Student: The target is the 50S ribosomal protein L7ae from Synergistota, a member of a family of RNA-binding proteins. The site is a mostly helical surface with adjoining loops, and the design is a 77-residue minibinder.

The target sequence is: MSQSKNEELMNILGLSRRAGILLIGQDHVFAAGRHNEKLVVIVTSDCSASVLRSLKPKVERGEAVLLKLDDTDRTALGSHLGVGSAQVVALPQGGLAKKVLAIYDRSDADEQNKSI

The starting binder is: SQAERAETYGKHVVIVLEDIIDKLRAGKINPPKLFPLLEEIERFLKNNPSVSKKVRDRIEELISIVEGLLEEWLANN

Folding the sequences together gives this model.
């Protein structure tokens, strides 16, 4: 993941956290999923196999979209969010979730051509 | 550059504020958490005069909408 793309994602996640929109931790993420809310779920590079196993059925059913931060571990994400450690976060359906998906799906070539 | 980073951050602020408005209208957000965020955004605008007029004007417009919704919430709580 390019430095520009990762910086953009971290900025949006940080703002979402301060706005009280970001779901942090597996308990909050799974609670929201049980209420038939479609989620964009973001996991760290070192996200546990247990969490990934729990998410797999929801992704397969289309109830969640799973994004992985290949270059950010739980300590780095948690530090950025001001919560110590976080391996899984989520955004409920809405404009922020759509923007995160758009940034994540940008190719490296597109980023170089269109810059931040 | 610092100016480019500020412009990009300002565009993200627009997206966050738009989502906040949607969630406030739906009753899906905790209003008291928004007061410190609005102060942070106002400081950002004061500290970053390089942010384009287009982005600055949009942010100010969205803040006004959020403030109106918060005033309605305060009147009822």

How do the two meet?

Tutor: The binder uses its first two helices and the loop between them. They cover a nonpolar patch formed by target L15, A19, I21 and L96, bordered by the target's charged E8, R18 and K99. Every structure and effect we discuss is a computed prediction, with no experiment behind it. Each candidate is compared with the reference, meaning the best design so far.

Student: What does V16L do in the binder's first helix?

Tutor: The modelled interaction gets much stronger. Valine already rests against target L15 and L96, and the longer leucine keeps both while reaching A19, which suggests that it fills the nonpolar space better. Nearby, binder H12, I15 and D19 pick up target K99, G95 and G94 respectively, although D19 stops packing against L96. This candidate becomes the reference.

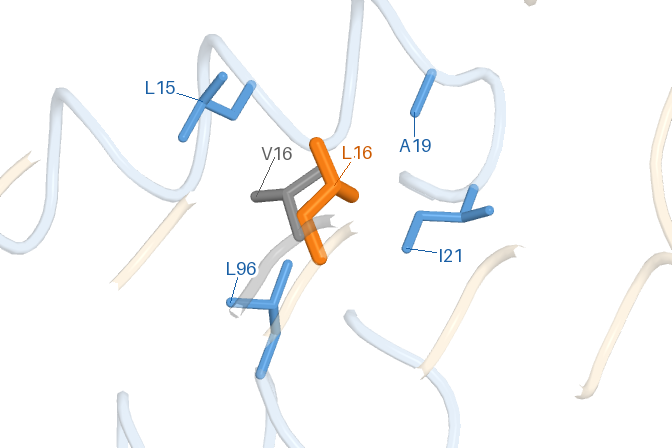
V16L beside target L15, A19, I21 and L96, with the old side chain gray, the new one orange and target residues blue. Throughout, dashed lines are the polar contacts of just the one model drawn; the text goes by what most predictions agree on, which may be fewer bonds.

Student: What about K11E, on the same helix?

Tutor: It is predicted to be neutral. Neither lysine nor glutamate makes a lasting contact with the target, which probably explains why reversing the charge matters so little. The reference keeps K11.

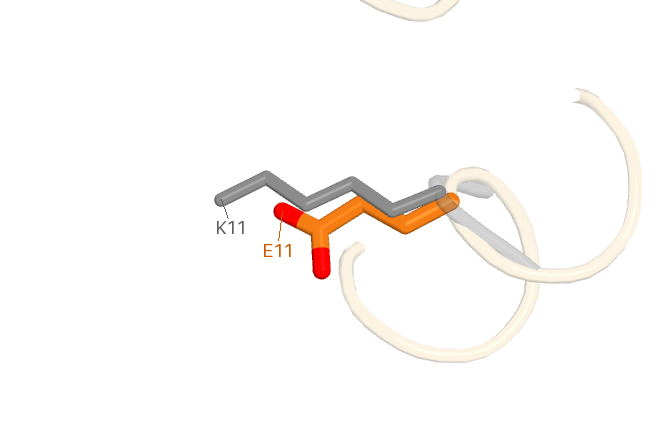
K11E, with no target residue near enough to be drawn.

Student: How does D19S fare?

Tutor: This substitution is predicted to be strongly deleterious. Binder D19 lies against target G94 and G95 and hydrogen-bonds to the backbone of G95 and L96, where a target helix begins. Exposed backbone NH groups at a helix start generally suit a carboxylate. Serine is shorter and uncharged, but this candidate has no reliable predicted placement, so its contacts cannot be described.

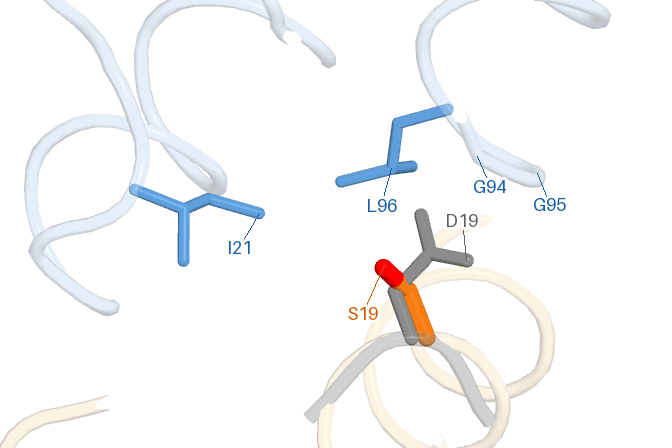
D19S with target I21, G94, G95 and L96.

Student: And D19N at that position?

Tutor: The modelled interaction gets much weaker, and again the binder cannot be placed with confidence. Asparagine is about the size of aspartate, so reach alone seems insufficient. The target backbone at G95 and L96 may need a charged group with both oxygens able to accept hydrogen bonds.

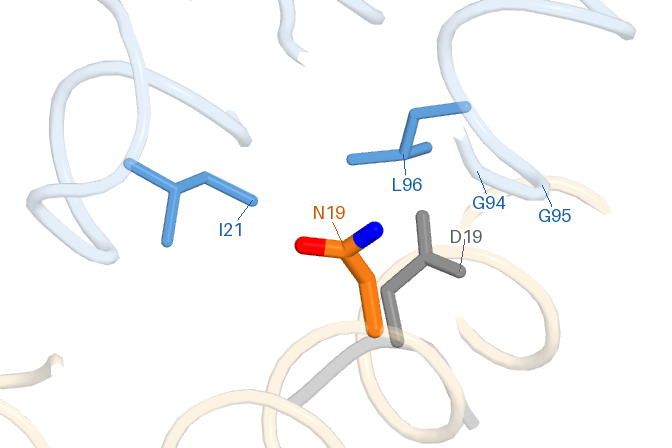
D19N alongside target I21, G94, G95 and L96.

Student: What happens with I29E, in the binder's loop?

Tutor: It is predicted to be deleterious. Isoleucine leans on target I21, whereas glutamate finds no consistent partner. A charged side chain is presumably a poor match for that nonpolar spot, and I29 stays.

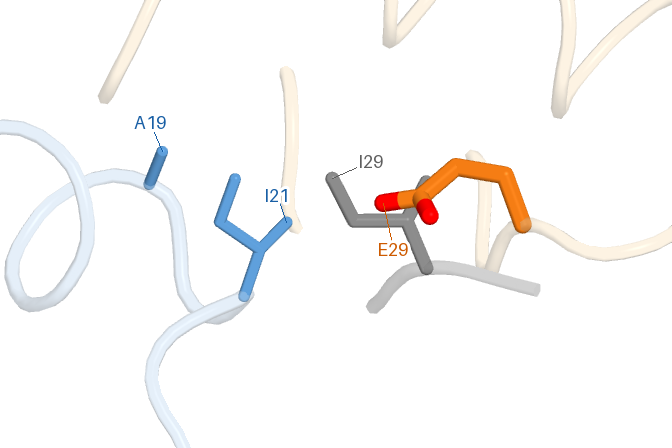
I29E near target A19 and I21.

Student: What does L16W do?

Tutor: It makes the modelled interaction much weaker. Leucine fits among target L15, A19 and L96, while the tryptophan candidate yields no trustworthy arrangement of the complex. Taken with valine, this suggests a space of limited size, which valine underfills and an indole ring overfills.

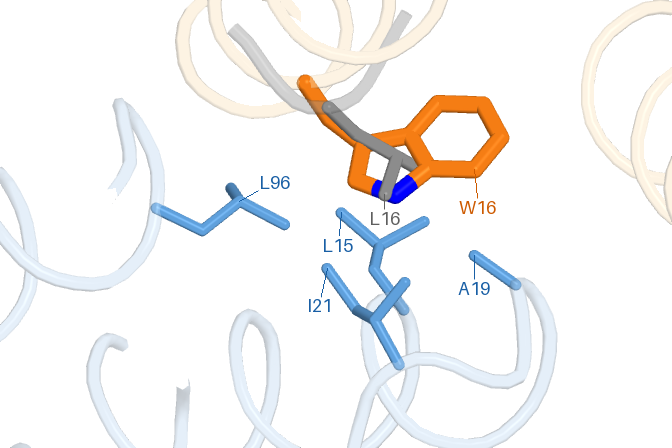
L16W among target L15, A19, I21 and L96.

Student: How about K33P, in the binder's second helix?

Tutor: That is predicted to be beneficial. Lysine holds a positive charge close to target R17. Proline removes that likely repulsion and only grazes target R18 and A19, while binder L34 gains packing against target A19 relative to the reference. Proline also tends to suit the first turn of a helix, so it may steady the local backbone. The new reference carries V16L and K33P.

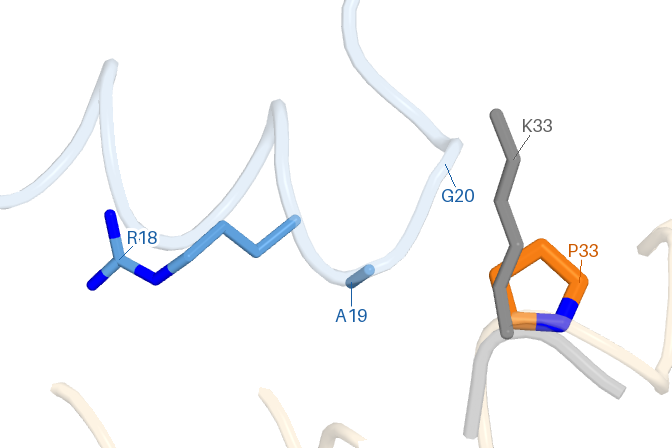
K33P with target R18, A19 and G20.

Student: What follows from P33V?

Tutor: The modelled interaction gets weaker. Valine brushes target R18 and A19 much as proline does, but binder L34 loses its contact with A19. Since valine is also uncharged, proline's advantage over it may lie in shaping the backbone and positioning the next residue.

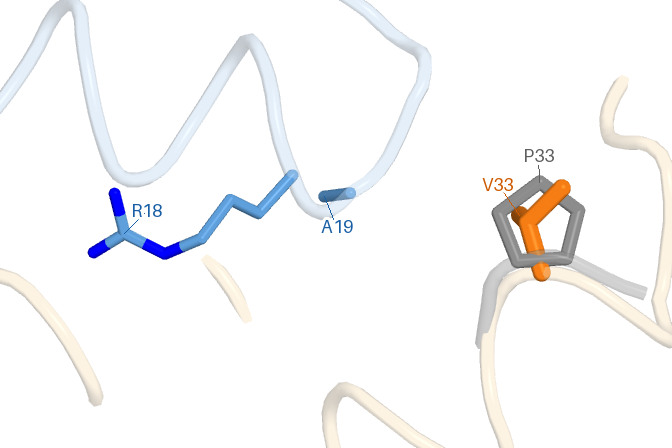
P33V beside target R18 and A19.

Student: And L34W, at that next residue?

Tutor: It is predicted to be strongly deleterious. Tryptophan keeps leucine's packing against target A19 and adds a hydrogen bond to its backbone. Meanwhile, binder K23 leaves target I21 and bonds to the backbone of target Q93. These contacts do not clearly explain so large a loss, though the bulky ring may disturb the surrounding fit.

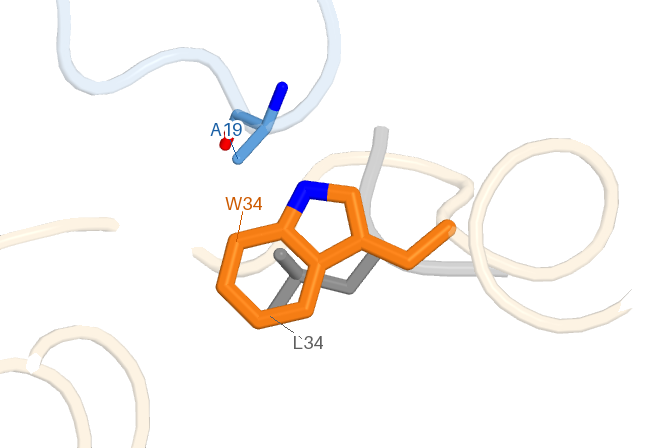
L34W next to target A19.

Student: Back on the first helix, what does Y9P do?

Tutor: The modelled interaction stays about the same. Tyrosine lies against target N11 and L15 and hydrogen-bonds to R18, while proline only skims N11. Binder H12, V13 and L16 also lose packing with target K99, L15 and A19 respectively. New hydrogen bonds, from binder H12 to target N11 and from binder K23 to the target Q93 backbone, may compensate, but the contacts leave this tolerance largely unexplained. The reference keeps Y9.

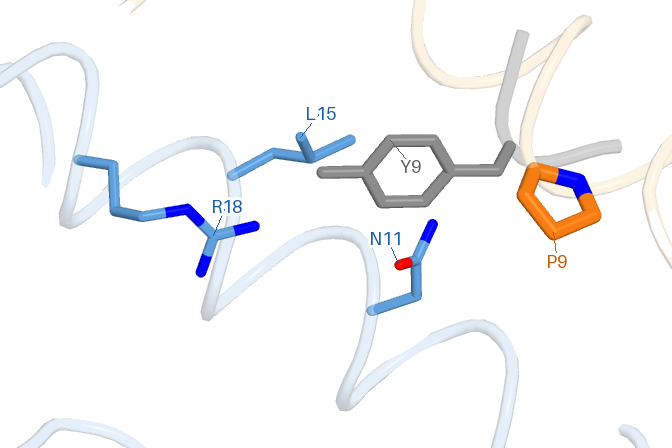
Y9P with target N11, L15 and R18.

Student: How does D19T compare with the reference?

Tutor: It is predicted to be deleterious. Aspartate's hydrogen bonds to the backbone of target G95 and L96 give way to faint contacts with I21, G95 and L96, and binder L16 loses target A19. Threonine's short, neutral side chain apparently cannot stand in for the carboxylate.

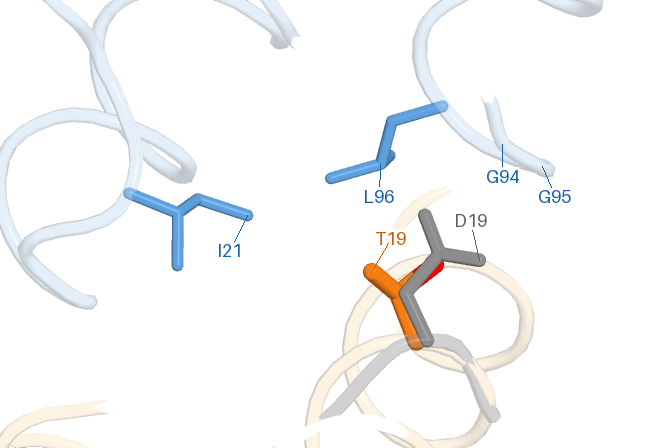
D19T near target I21, G94, G95 and L96.

Student: What about E40G, on the second helix?

Tutor: With that substitution the modelled interaction gets weaker. Glutamate lies along target R18 and forms a salt bridge with it, and glycine has no side chain to do either. Binder K23 also trades target I21 for the Q93 backbone. The missing charge pair is a likely cause, and glycine may loosen the helix too.

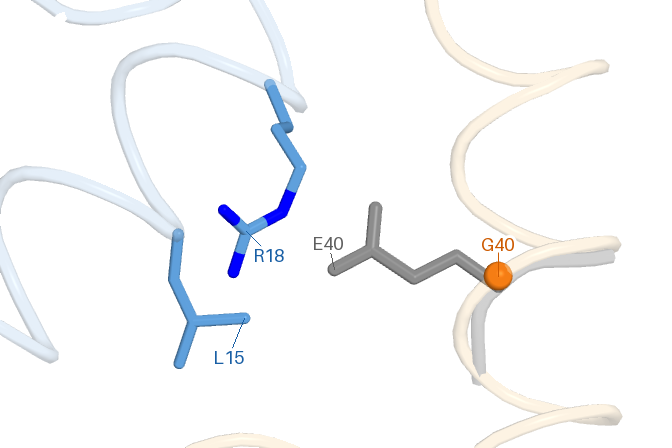
E40G with target L15 and R18.

Student: And E40I?

Tutor: This one is predicted to be strongly deleterious. Isoleucine still touches target R18 but cannot form the salt bridge. Hydrogen bonds from binder Y9 to target R18 and from binder D19 to the target L96 backbone disappear, and binder K23 again moves from target I21 to Q93. That wider disruption may be why it fares worse than glycine.

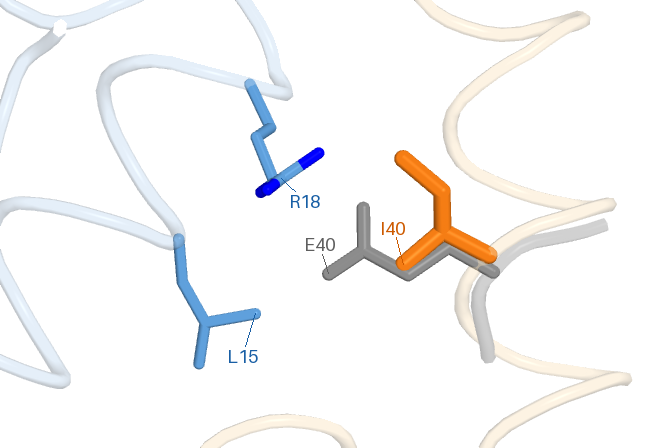
E40I beside target L15 and R18.

Student: What does D19N do now that the reference includes P33?

Tutor: The modelled interaction again gets much weaker. This time the contacts can be read: asparagine only brushes target I21, G94 and G95, without aspartate's backbone hydrogen bonds, and binder L16 loses target A19. Serine, threonine and asparagine all lack the negative charge, which supports the inference that the carboxylate matters here.

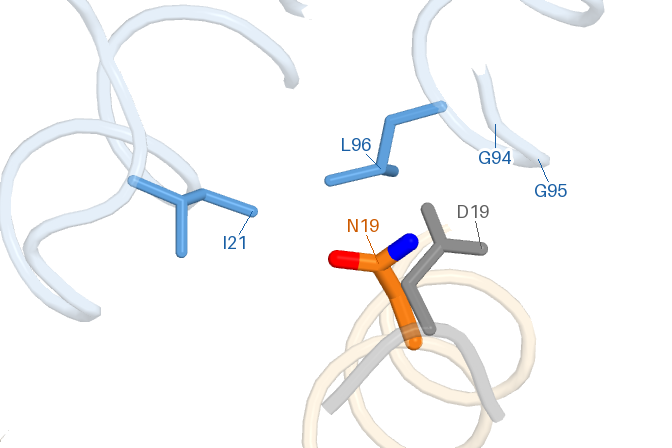
D19N in the binder carrying P33, with target I21, G94, G95 and L96.

Student: How does H12M turn out?

Tutor: It is predicted to be neutral. Histidine contacts target E8, I12 and K99, and methionine keeps E8 and I12 while exchanging K99 for N11. Binder I15 loses target K99 as well. Either side chain seems to cover this area adequately, and H12 stays in the reference.

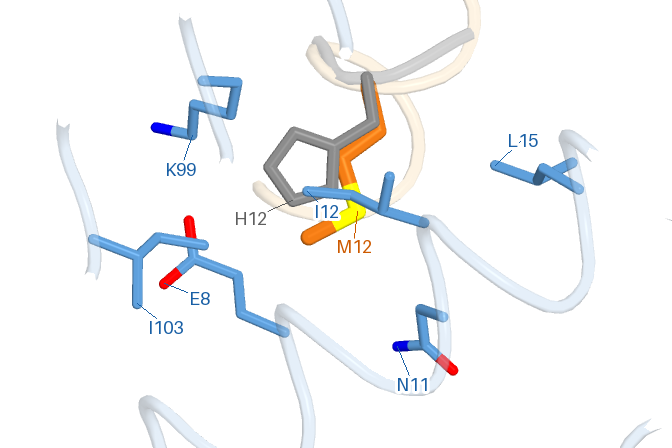
H12M among target E8, N11, I12, L15, K99 and I103.

Student: What is the effect of P33Q?

Tutor: The modelled interaction becomes weaker. Glutamine extends proline's light contacts with target R18 and A19 to R17 and G20, but binder L34 no longer rests on target A19. Valine loses the same contact, consistent with proline helping to position its neighbor.

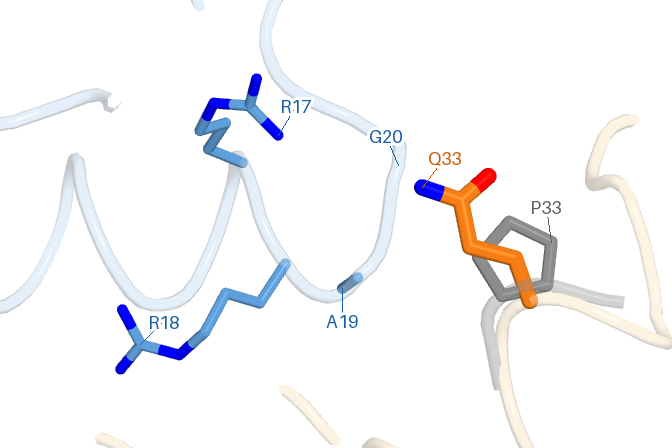
P33Q with target R17, R18, A19 and G20.

Student: What happens with I29W?

Tutor: It is predicted to be strongly deleterious. Tryptophan meets target I21 just as isoleucine does, yet binder K23 loses that same residue and binder L34 loses target A19. The large ring may keep its own contact while displacing those around it.

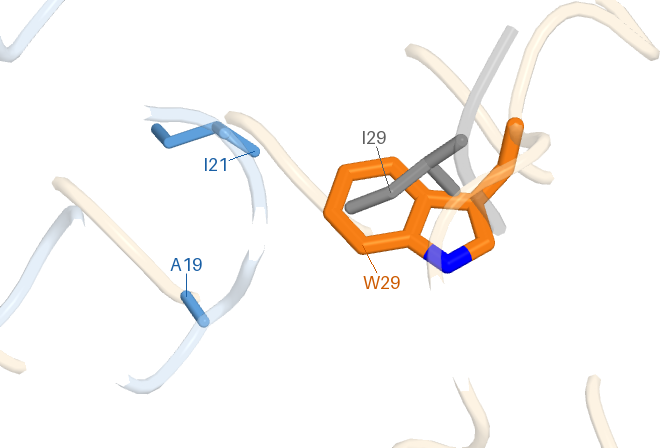
I29W beside target A19 and I21.

Student: And I15L, in the binder's first helix?

Tutor: The modelled interaction is essentially unchanged. Both isomers sit against target G95, L96 and K99, so the position of the branch appears to matter little. The reference keeps I15.

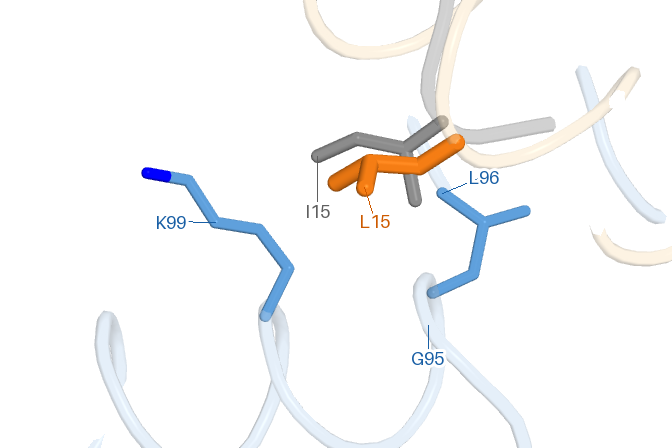
I15L with target G95, L96 and K99.

Student: Which design is best overall?

Tutor: It is the one carrying V16L and K33P, whose modelled interaction is much stronger than that of the starting binder, with a confidently predicted interface.

Its sequence is: SQAERAETYGKHVVILLEDIIDKLRAGKINPPPLFPLLEEIERFLKNNPSVSKKVRDRIEELISIVEGLLEEWLANN

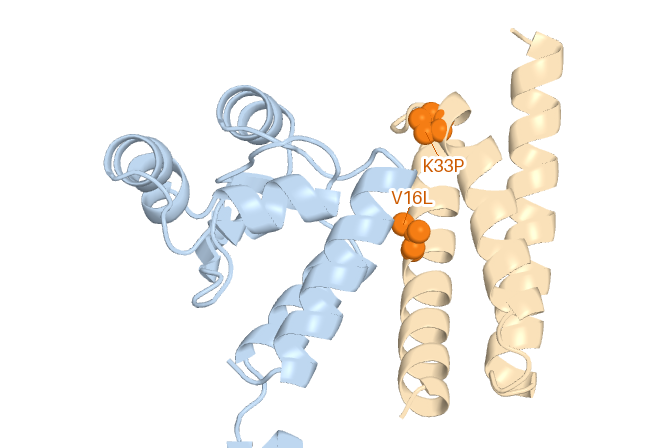
The whole final complex, with the target pale blue, the binder pale orange and the V16L and K33P side chains as orange spheres.

Student: So what does this target want from a binder?

Tutor: The predictions favor closely fitted aliphatic side chains flanked by two acidic anchors. At binder position 16, leucine suits the patch of target L15, A19 and L96 better than valine or tryptophan. Binder I29 covers target I21, and binder L34 covers target A19, with proline preferred at position 33 over lysine, valine or glutamine. The anchors are binder D19, facing the backbone of target G95 and L96, and binder E40, paired with target R18.

Binder positions 9, 11, 12 and 15 look more tolerant, though each is judged on a single substitution. The predictions argue against removing either anchoring carboxylate, putting glutamate at position 29, or placing tryptophan at 16, 29 or 34. They favor side chains that fit their own spot while leaving their neighbors' contacts intact.